Substitutions in a nanobody designed against addiction module antidote protein

The target was addiction module antidote protein: MSKSERKFSSSVSHDEAVVKMLRENPSYAQLYLQVALDEIYEDQGIPAYLIALRRVIESRGGIGEIAAKSGLSRQQLYRTLSDNGNPTLTTLMKVTRAAGVKLFDSTVK

The starting nanobody, numbered sequentially along its chain, was: QLQLVESGGGLVQAGGSMRLSCAASRNFKFNSMGWHRQAPGKQRELVAKISDGDTYYADSVKGRFTISRDNTKNTVYLQMNSLKVEDTAVYYCAANDFLFERTYWGQGTQVTVSS

This is the structural model for those sequences.
């Protein structure tokens, strides 16, 4: 099994660069999320998945619009997708549907 | 899970050639891919790296090793010519990802150069 090494980053510019890349390459979002999901059982896997999802949401028309479609306030969506968040499965389903991505897509390679 | 899978290692006589391959299990776009090696009792060292057509080689392998990348197969290769006993090591494939700020590593493949 390949070993991965997760790098800590506190750079706001990196976060913004990822959102920009996803905005410019919308079809890449599903693969990004699937890789994050693949690794969800690894150390810090859940926080990393939630951060990935937030970035995808920010790339897909803004947090406010996605929050509204999901039945959440902007503040609730940010809190739910923080590295300390604990969304229910129902919440994840609503958010991913609103953002135009799937929670899981076995056709993505 | 995203995996890097090396192939092509083994036993070779000094002066010989060998080609290593490393394929990623997903079509994930990496910033760079490359090869490191670790001989017994030594630190892991970067051997060769390729990113967007730019290549890097350690001084000890320049002119003997060639790295190349097939983006359609998400695969990186290391052609090793004029092999020396000093090239004996475990060779690790590495790929660097911008989105996760991560380096992914293969399990390693043994290359043994006999005199």
């Amino acid at each position: 099994m390949s070993k991965s090494e997760r790098k800590f980053s506190s750079s706001v510019s990196h976060d913004e660069a990822v959102v920009k890349m996803l905005r410019e390459n919308p079809s890449y979002a599903q693969l990004y999320l699937q890789v994050a999901l693949d690794e969800i059982y690894e150390d810090q896997g859940i926080p990393a998945y939630l951060i990935a999802l937030r970035r995808v949401i920010e790339s897909r028309g803004g947090i406010g619009e996605i929050a509204a479609k999901s039945g959440l306030s902007r503040q609730q969506l940010y809190r739910t997708l923080s590295d300390n968040g604990n969304p229910t499965l129902t919440t994840l389903m609503k958010v991913t549907r609103a953002a135009g991505v799937k929670l899981f897509d076995s056709t993505v390679k | 899970q995203l995996q890097l899978v090396e192939s092509g290692g083994g036993l070779v006589q000094a002066g010989g050639s060998m080609r290593l391959s490393c394929a990623a299990s997903r079509n994930f776009k990496f910033n760079s891919m490359g090869w490191h090696r670790q001989a017994p009792g030594k630190q892991r060292e970067l051997v060769a790296k390729i990113s967007d057509g730019d290549t890097y080689y350690a001084d000890s392998v320049k002119g003997r090793f060639t790295i190349s990348r097939d983006n359609t197969k998400n695969t990186v290769y290391l052609q090793m010519n004029s092999l020396k006993v000093e090239d004996t090591a475990v060779y690790y494939c590495a790929a660097n990802d911008f989105l996760f700020e991560r380096t992914y590593w293969g399990q390693g493949t043994q290359v043994t150069v006999s005199s």

All structures and changes in binding described here came from computation rather than experiment.

Round 1 introduced Lys29→Leu, Phe98→Ala and Thr103→Ile into the binder. Lys29 had touched target Tyr28, Phe98 had rested on target His14, Ala17 and Val18, and Thr103 had no steady partner. Computed binding went down, and the starting design remained the reference, the best design so far. The variant could not be placed reliably, so loss of the aromatic ring was only one possible cause.

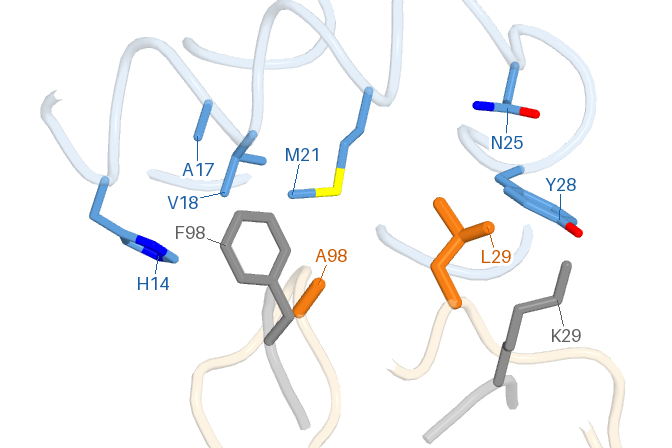
Phe98→Ala and Lys29→Leu are shown near target His14, Val18 and Tyr28, with old side chains gray, new ones orange and target residues blue. Dashes in these pictures mark polar contacts in a single prediction; only those that persist from model to model count as bonds in the text.

Round 2 repeated Lys29→Leu, beside target Tyr28, and Thr103→Ile, leaving binder Phe98 intact. Again computed binding went down, with no dependable model of the complex. Removing the ring was therefore not required for a decline.

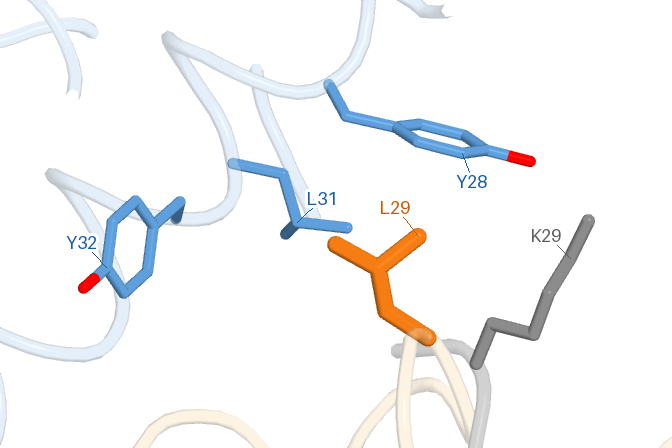
Lys29→Leu is shown with target Tyr28, Leu31 and Tyr32.

Round 3 combined Lys29→Arg, Asn31→Leu and Ser32→Ala in the binder's CDR1 loop. Of these, only Lys29 had steadily touched the target, at Tyr28. Computed binding went down although the positive charge was conserved, and the structure was too uncertain to suggest why.

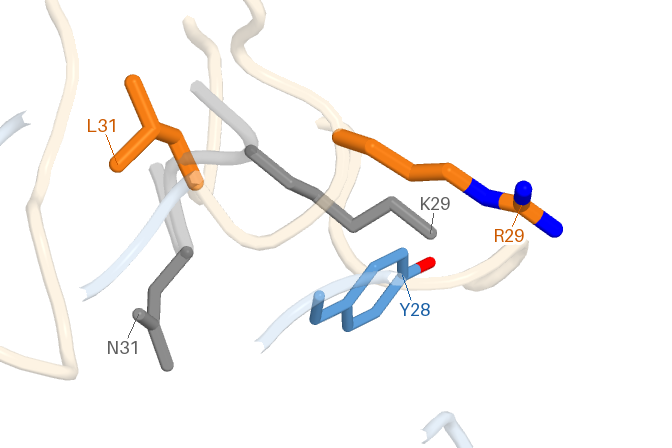
Lys29→Arg and Asn31→Leu appear with target Tyr28.

Round 4 made Phe98→Trp, Leu99→Met and Arg102→His in CDR3. Phe98 had lain against target His14, Ala17 and Val18, Leu99 against target Val18, Tyr28 and Tyr32, and Arg102 had formed a salt bridge with target Glu39. Computed binding went up sharply, and this design became the reference. Trp98 and Met99 kept the earlier contacts and both reached target Met21. Met99 also touched target Leu22 and hydrogen-bonded through its backbone to target Arg55, whereas His102 lost the salt bridge. The broader indole and the longer, flexible methionine probably covered this hydrophobic helical surface more fully.

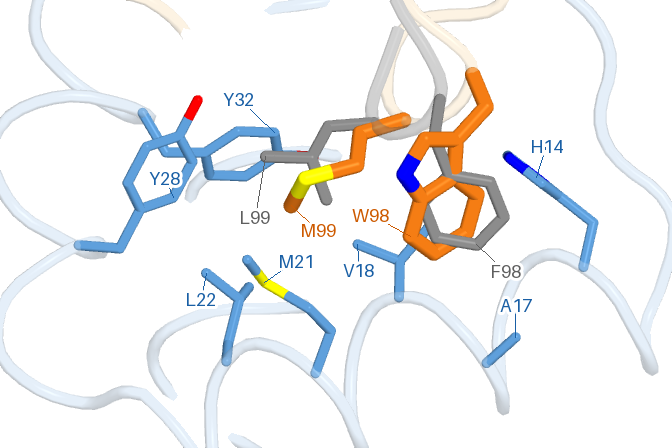
Leu99→Met and Phe98→Trp are shown against target His14, Val18, Met21, Leu22 and Tyr32.

Round 5 applied Trp98→Phe and Met99→Leu to the binder residues covering target Val18 and Met21, retaining His102. Computed binding went down steeply, and no reliable arrangement emerged. This tied the preceding gain to Trp98, Met99 or both, rather than to His102 alone.

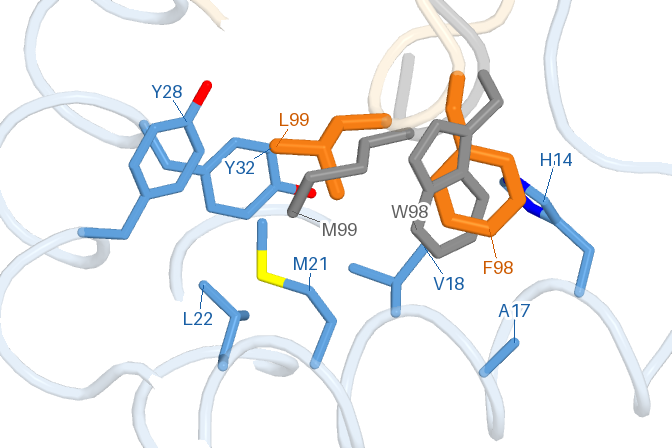
Met99→Leu and Trp98→Phe appear beside target His14, Val18, Met21 and Leu22.

Round 6 paired Phe28→Tyr with His102→Arg. Binder Phe28 had contacted target Tyr28, Leu31, Tyr32 and Val35, while His102 had only grazed target Ser4, Glu5 and Arg6. Computed binding went up, and both substitutions were carried into the new reference. Binder Tyr28 kept the ring's contacts except that with target Tyr32. Arg102 formed salt bridges with target Glu39 and Glu42 and a hydrogen bond with target Ser4. These plausibly outweighed repulsion from nearby target Arg6, although neither substitution was tested alone.

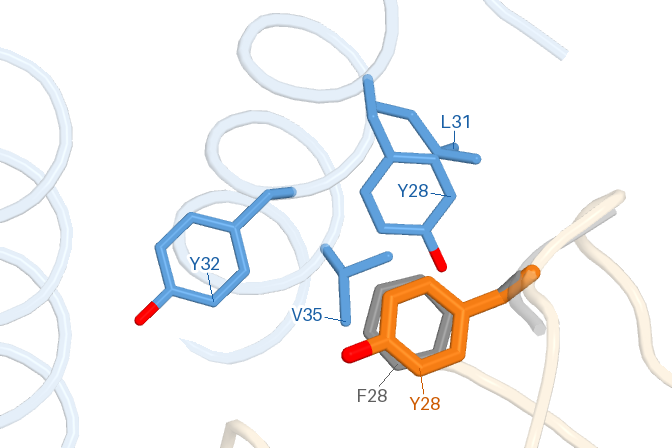
Binder Phe28→Tyr is shown with target Tyr28, Leu31, Tyr32 and Val35.

In round 7, Lys29→Ile and Trp98→Phe replaced a lysine whose backbone bonded to target Tyr28 and a tryptophan lying on target His14, Ala17, Val18 and Met21. Computed binding went down markedly. Ile29 leaned on target Tyr28 without the hydrogen bond, and binder Arg102 lost its bridge to target Glu42. Phe98 kept all of tryptophan's partners, so the contacts only partly explained so large a drop.

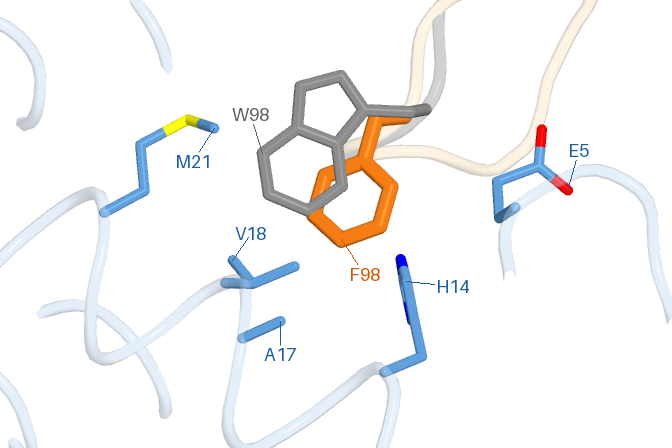
Trp98→Phe appears against target His14, Ala17, Val18 and Met21.

Round 8 tested Trp98→Ala, Glu101→Asp and Thr103→Ile. Trp98 and Glu101 had both touched target His14, and Thr103 had paired backbone to backbone with target Glu5. Computed binding went far down, leaving no trustworthy placement. Alanine probably left the surface beneath the indole uncovered, though the other substitutions may have contributed.

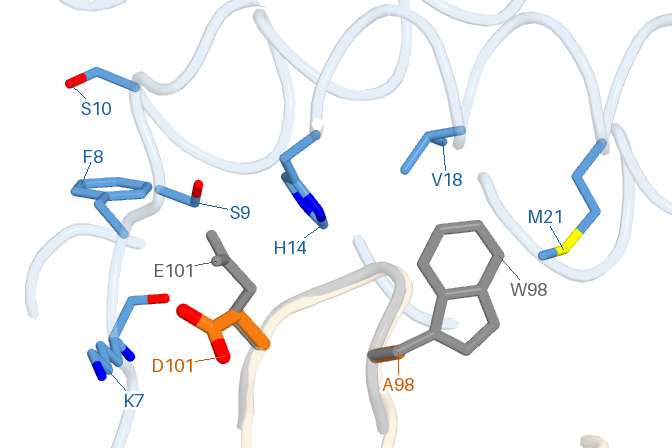
Trp98→Ala and Glu101→Asp are shown near target Lys7, Ser9, His14 and Met21.

Round 9 introduced Tyr28→Arg and Tyr104→Asp into the binder. The first tyrosine had rested on target Tyr28, Leu31 and Val35, and the second had touched target Ser4 and hydrogen-bonded to target Glu39. Computed binding went down. Arg28 retained only target Val35, and Asp104 sat close to the like-charged target Glu39, suggesting both poorer hydrophobic packing and repulsion.

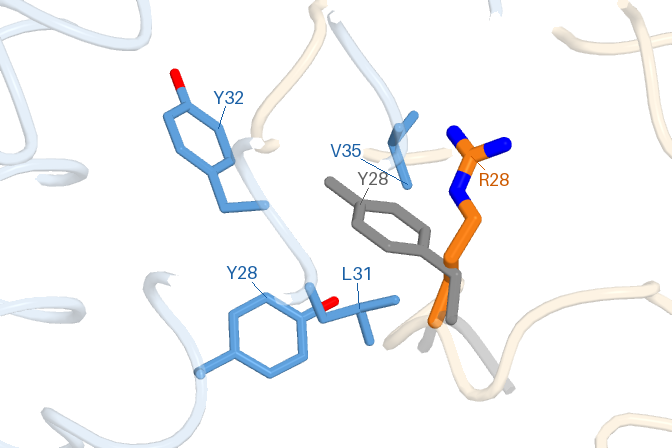
Binder Tyr28→Arg appears with target Tyr28, Leu31, Tyr32 and Val35.

Round 10 combined Phe100→Leu, Glu101→Asp and Tyr104→Asn. Phe100 had covered target Tyr32, Val35 and Ala36, Glu101 had touched target His14, and Tyr104 had bonded to target Glu39. Computed binding went down substantially. Leu100 lost target Ala36 and Asn104 lost target Glu39, while Asp101 gained hydrogen bonds and a salt bridge with target Arg55. The new polar contacts apparently could not make up for the missing aromatic rings.

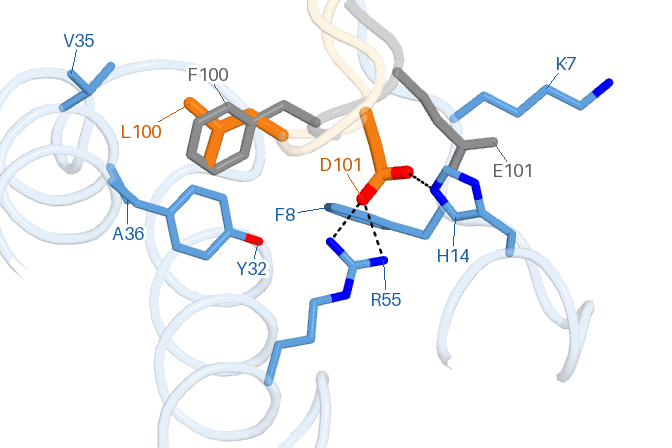
Phe100→Leu and Glu101→Asp are shown among target His14, Tyr32, Val35, Ala36 and Arg55.

Round 11 made Met99→Leu, in the target patch around Met21 and Leu22, and Glu101→Asp, next to target His14. Computed binding went down sharply. Leu99 no longer reached target Leu22, Asp101 had no steady partner, and binder Trp98 lost target Met21. Side-chain reach seemed to matter at one or both positions, even with the chemical class preserved.

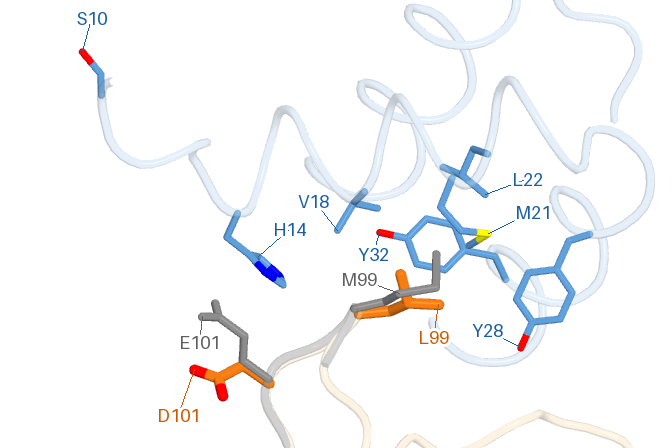
Met99→Leu and Glu101→Asp appear near target His14, Val18, Met21 and Leu22.

In round 12, the binder received Tyr28→Leu, Phe100→Ile and Thr103→Val. Both rings had touched target Val35 and its neighbours, and the Thr103 backbone had bonded to target Glu5. Computed binding went down by a wide margin. Ile100 and Val103 preserved the old contacts, but Leu28 disengaged and binder Arg26 lost its bonds to target Asp38 and Val108. A loosened CDR1 was thus a likely contributor.

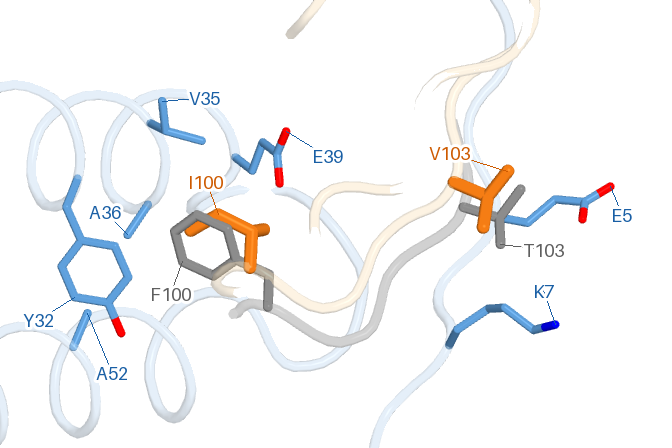
Phe100→Ile and Thr103→Val are shown with target Glu5, Lys7, Tyr32 and Val35.

Round 13 paired Asn27→Val with Tyr28→Asn. Binder Asn27 had shared a backbone hydrogen bond with target Lys109, and binder Tyr28 had lain on target Tyr28, Leu31 and Val35. Computed binding went down heavily, and the complex could not be modelled with confidence. A small, polar asparagine was presumably a poor match for that nonpolar surface, though its effect was not isolated.

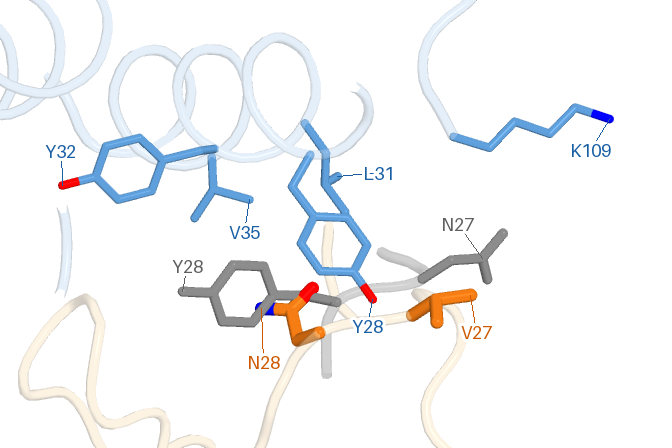
Binder Tyr28→Asn and Asn27→Val appear beside target Leu31, Val35 and Lys109.

Round 14 brought together Trp98→Ala, Met99→Leu and Thr103→Ile. Trp98 and Met99 had spanned the target surface from His14 to Tyr32, and Thr103 had bonded to target Glu5. Computed binding went far down. Ala98 merely brushed target His14, Leu99 lost target Leu22 and Arg55, and Ile103 made no lasting contact. This broad loss of CDR3 contact probably accounted for the result.

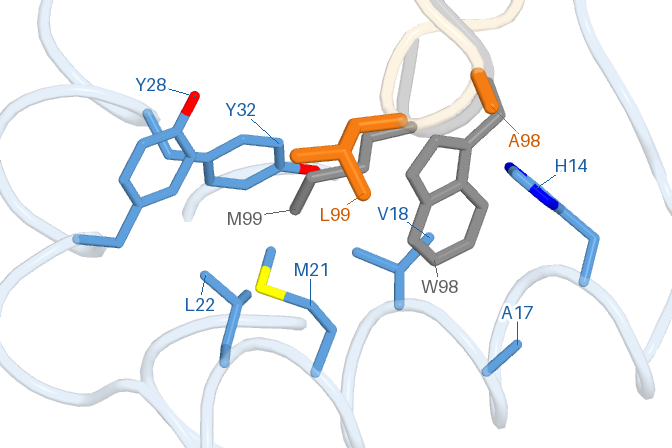
Met99→Leu and Trp98→Ala are shown against target His14, Val18, Met21 and Leu22.

Round 15 tested Tyr28→Ile and Glu101→Trp in the binder. The tyrosine had contacted target Tyr28, Leu31 and Val35, and the glutamate target His14. Computed binding went down steeply, without a reliable structure. Loss of the ring at position 28 or crowding at position 101 could have been responsible.

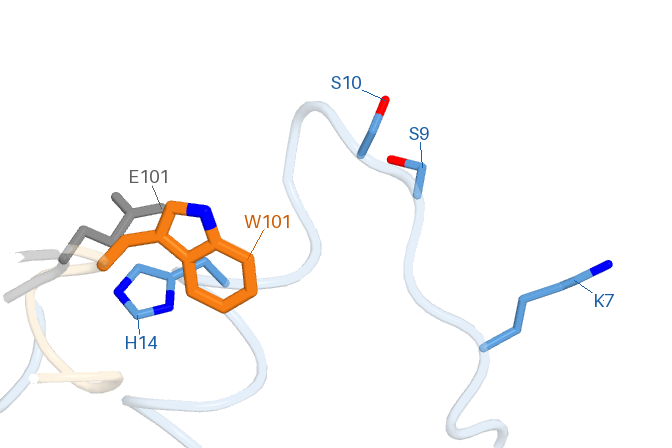
Glu101→Trp appears with target Lys7, Ser9, Ser10 and His14.

Round 16 introduced Arg26→Gly and Tyr104→Leu. Arg26 had touched target Leu31, formed a salt bridge with target Asp38 and hydrogen-bonded to the backbone of target Val108, while Tyr104 had bonded to target Glu39. Computed binding went down markedly. Gly26 only skimmed target Lys109, and Leu104 kept only target Ser4. Neither replacement could donate a side-chain hydrogen bond, which probably left the target's acidic groups less well matched.

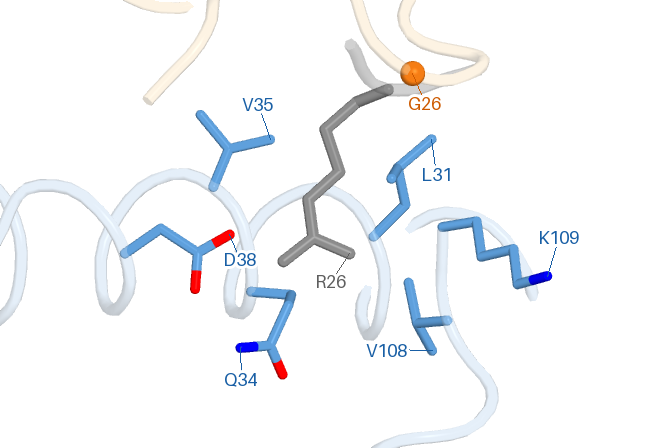
Arg26→Gly is shown near target Leu31, Asp38, Val108 and Lys109.

In round 17, Tyr28→Val, Phe100→Leu and Tyr104→Thr replaced binder rings lying along the target helix from Tyr28 to Glu39. Computed binding went down greatly. Leu100 retained phenylalanine's partners, but Val28 lost steady contact and Thr104 bonded to target Ser4 instead of Glu39. As in round 12, binder Arg26 let go of target Asp38 and Val108, suggesting that a ring at binder position 28 helped to seat CDR1.

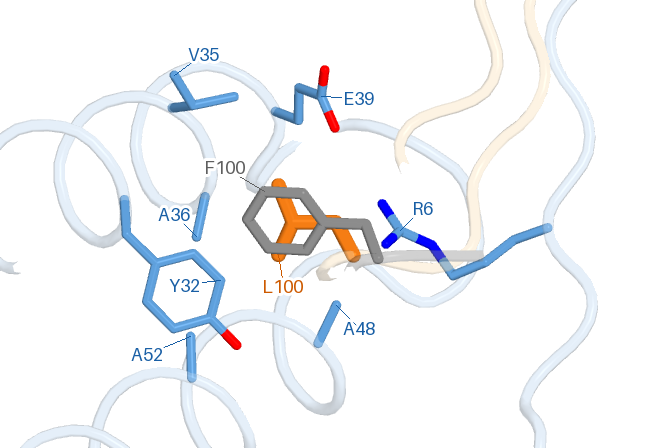
Phe100→Leu appears among target Arg6, Tyr32, Val35 and Ala36.

Round 18 combined Arg26→Tyr, Asn27→Gln and Met99→Val, at binder positions that had engaged target Asp38, Lys109 and the patch around Met21, respectively. Computed binding went down sharply. Tyr26 replaced the salt bridge with a hydrogen bond, and Gln27 lost the backbone pairing. Val99 kept target Val18 and Tyr32 but missed Met21, Leu22 and Tyr28. Shorter reach and lost charge pairing may both have contributed.

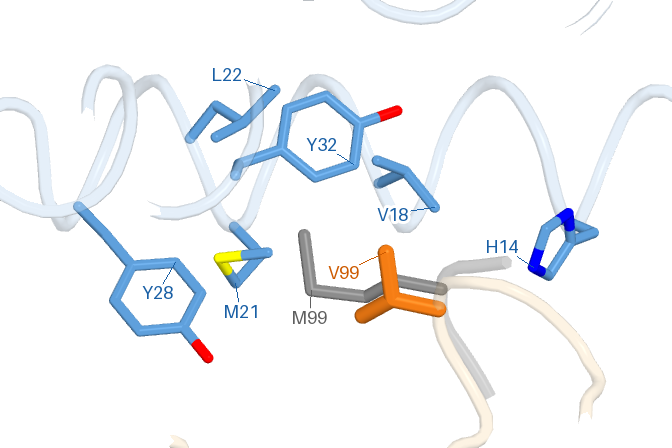
Met99→Val is shown with target Val18, Met21, Leu22, Tyr28 and Tyr32.

The best design overall was the reference from round 6, whose computed binding had gone far up from the start and whose interface was confidently predicted. With Arg102 restored, its net substitutions were Phe28→Tyr, Phe98→Trp and Leu99→Met.

Its sequence was: QLQLVESGGGLVQAGGSMRLSCAASRNYKFNSMGWHRQAPGKQRELVAKISDGDTYYADSVKGRFTISRDNTKNTVYLQMNSLKVEDTAVYYCAANDWMFERTYWGQGTQVTVSS

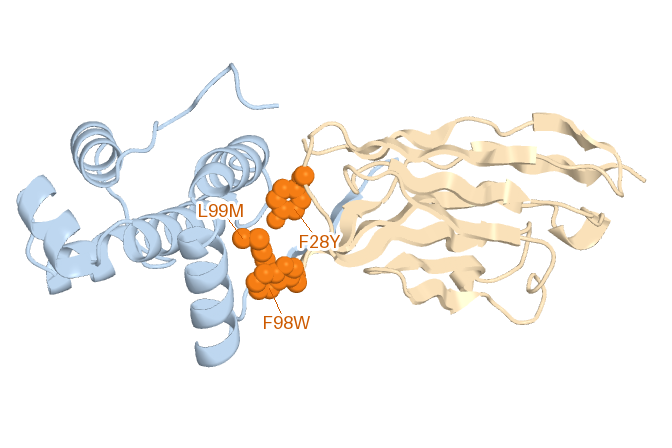
The final complex is shown with the target pale blue, the binder pale orange and side chains that differ from the start as orange spheres.

The predictions favored a binder that covered the target's helices with large hydrophobic side chains. Central to this were tryptophan at binder position 98, over target His14, Ala17, Val18 and Met21, and a long, flexible methionine at 99, reaching target Leu22. Aromatic rings at binder positions 28 and 100 extended the cover across target Leu31, Tyr32 and Val35. Around this core, the favored design met the target's acidic residues with positive charges and hydrogen-bond donors: Arg26 for target Asp38, Arg102 for target Glu39 and Glu42, and Tyr104 for target Glu39. Binder Asn27, Lys29 and Thr103 added backbone hydrogen bonds.

Because substitutions were always made in groups, the preference at any single position remained an inference. Within that limit, the predictions argued against shortening the side chains at binder positions 98, 99 and 101, replacing the rings at 28, 100 and 104 with nonaromatic residues, removing the charge at 26, or placing an acid beside target Glu39.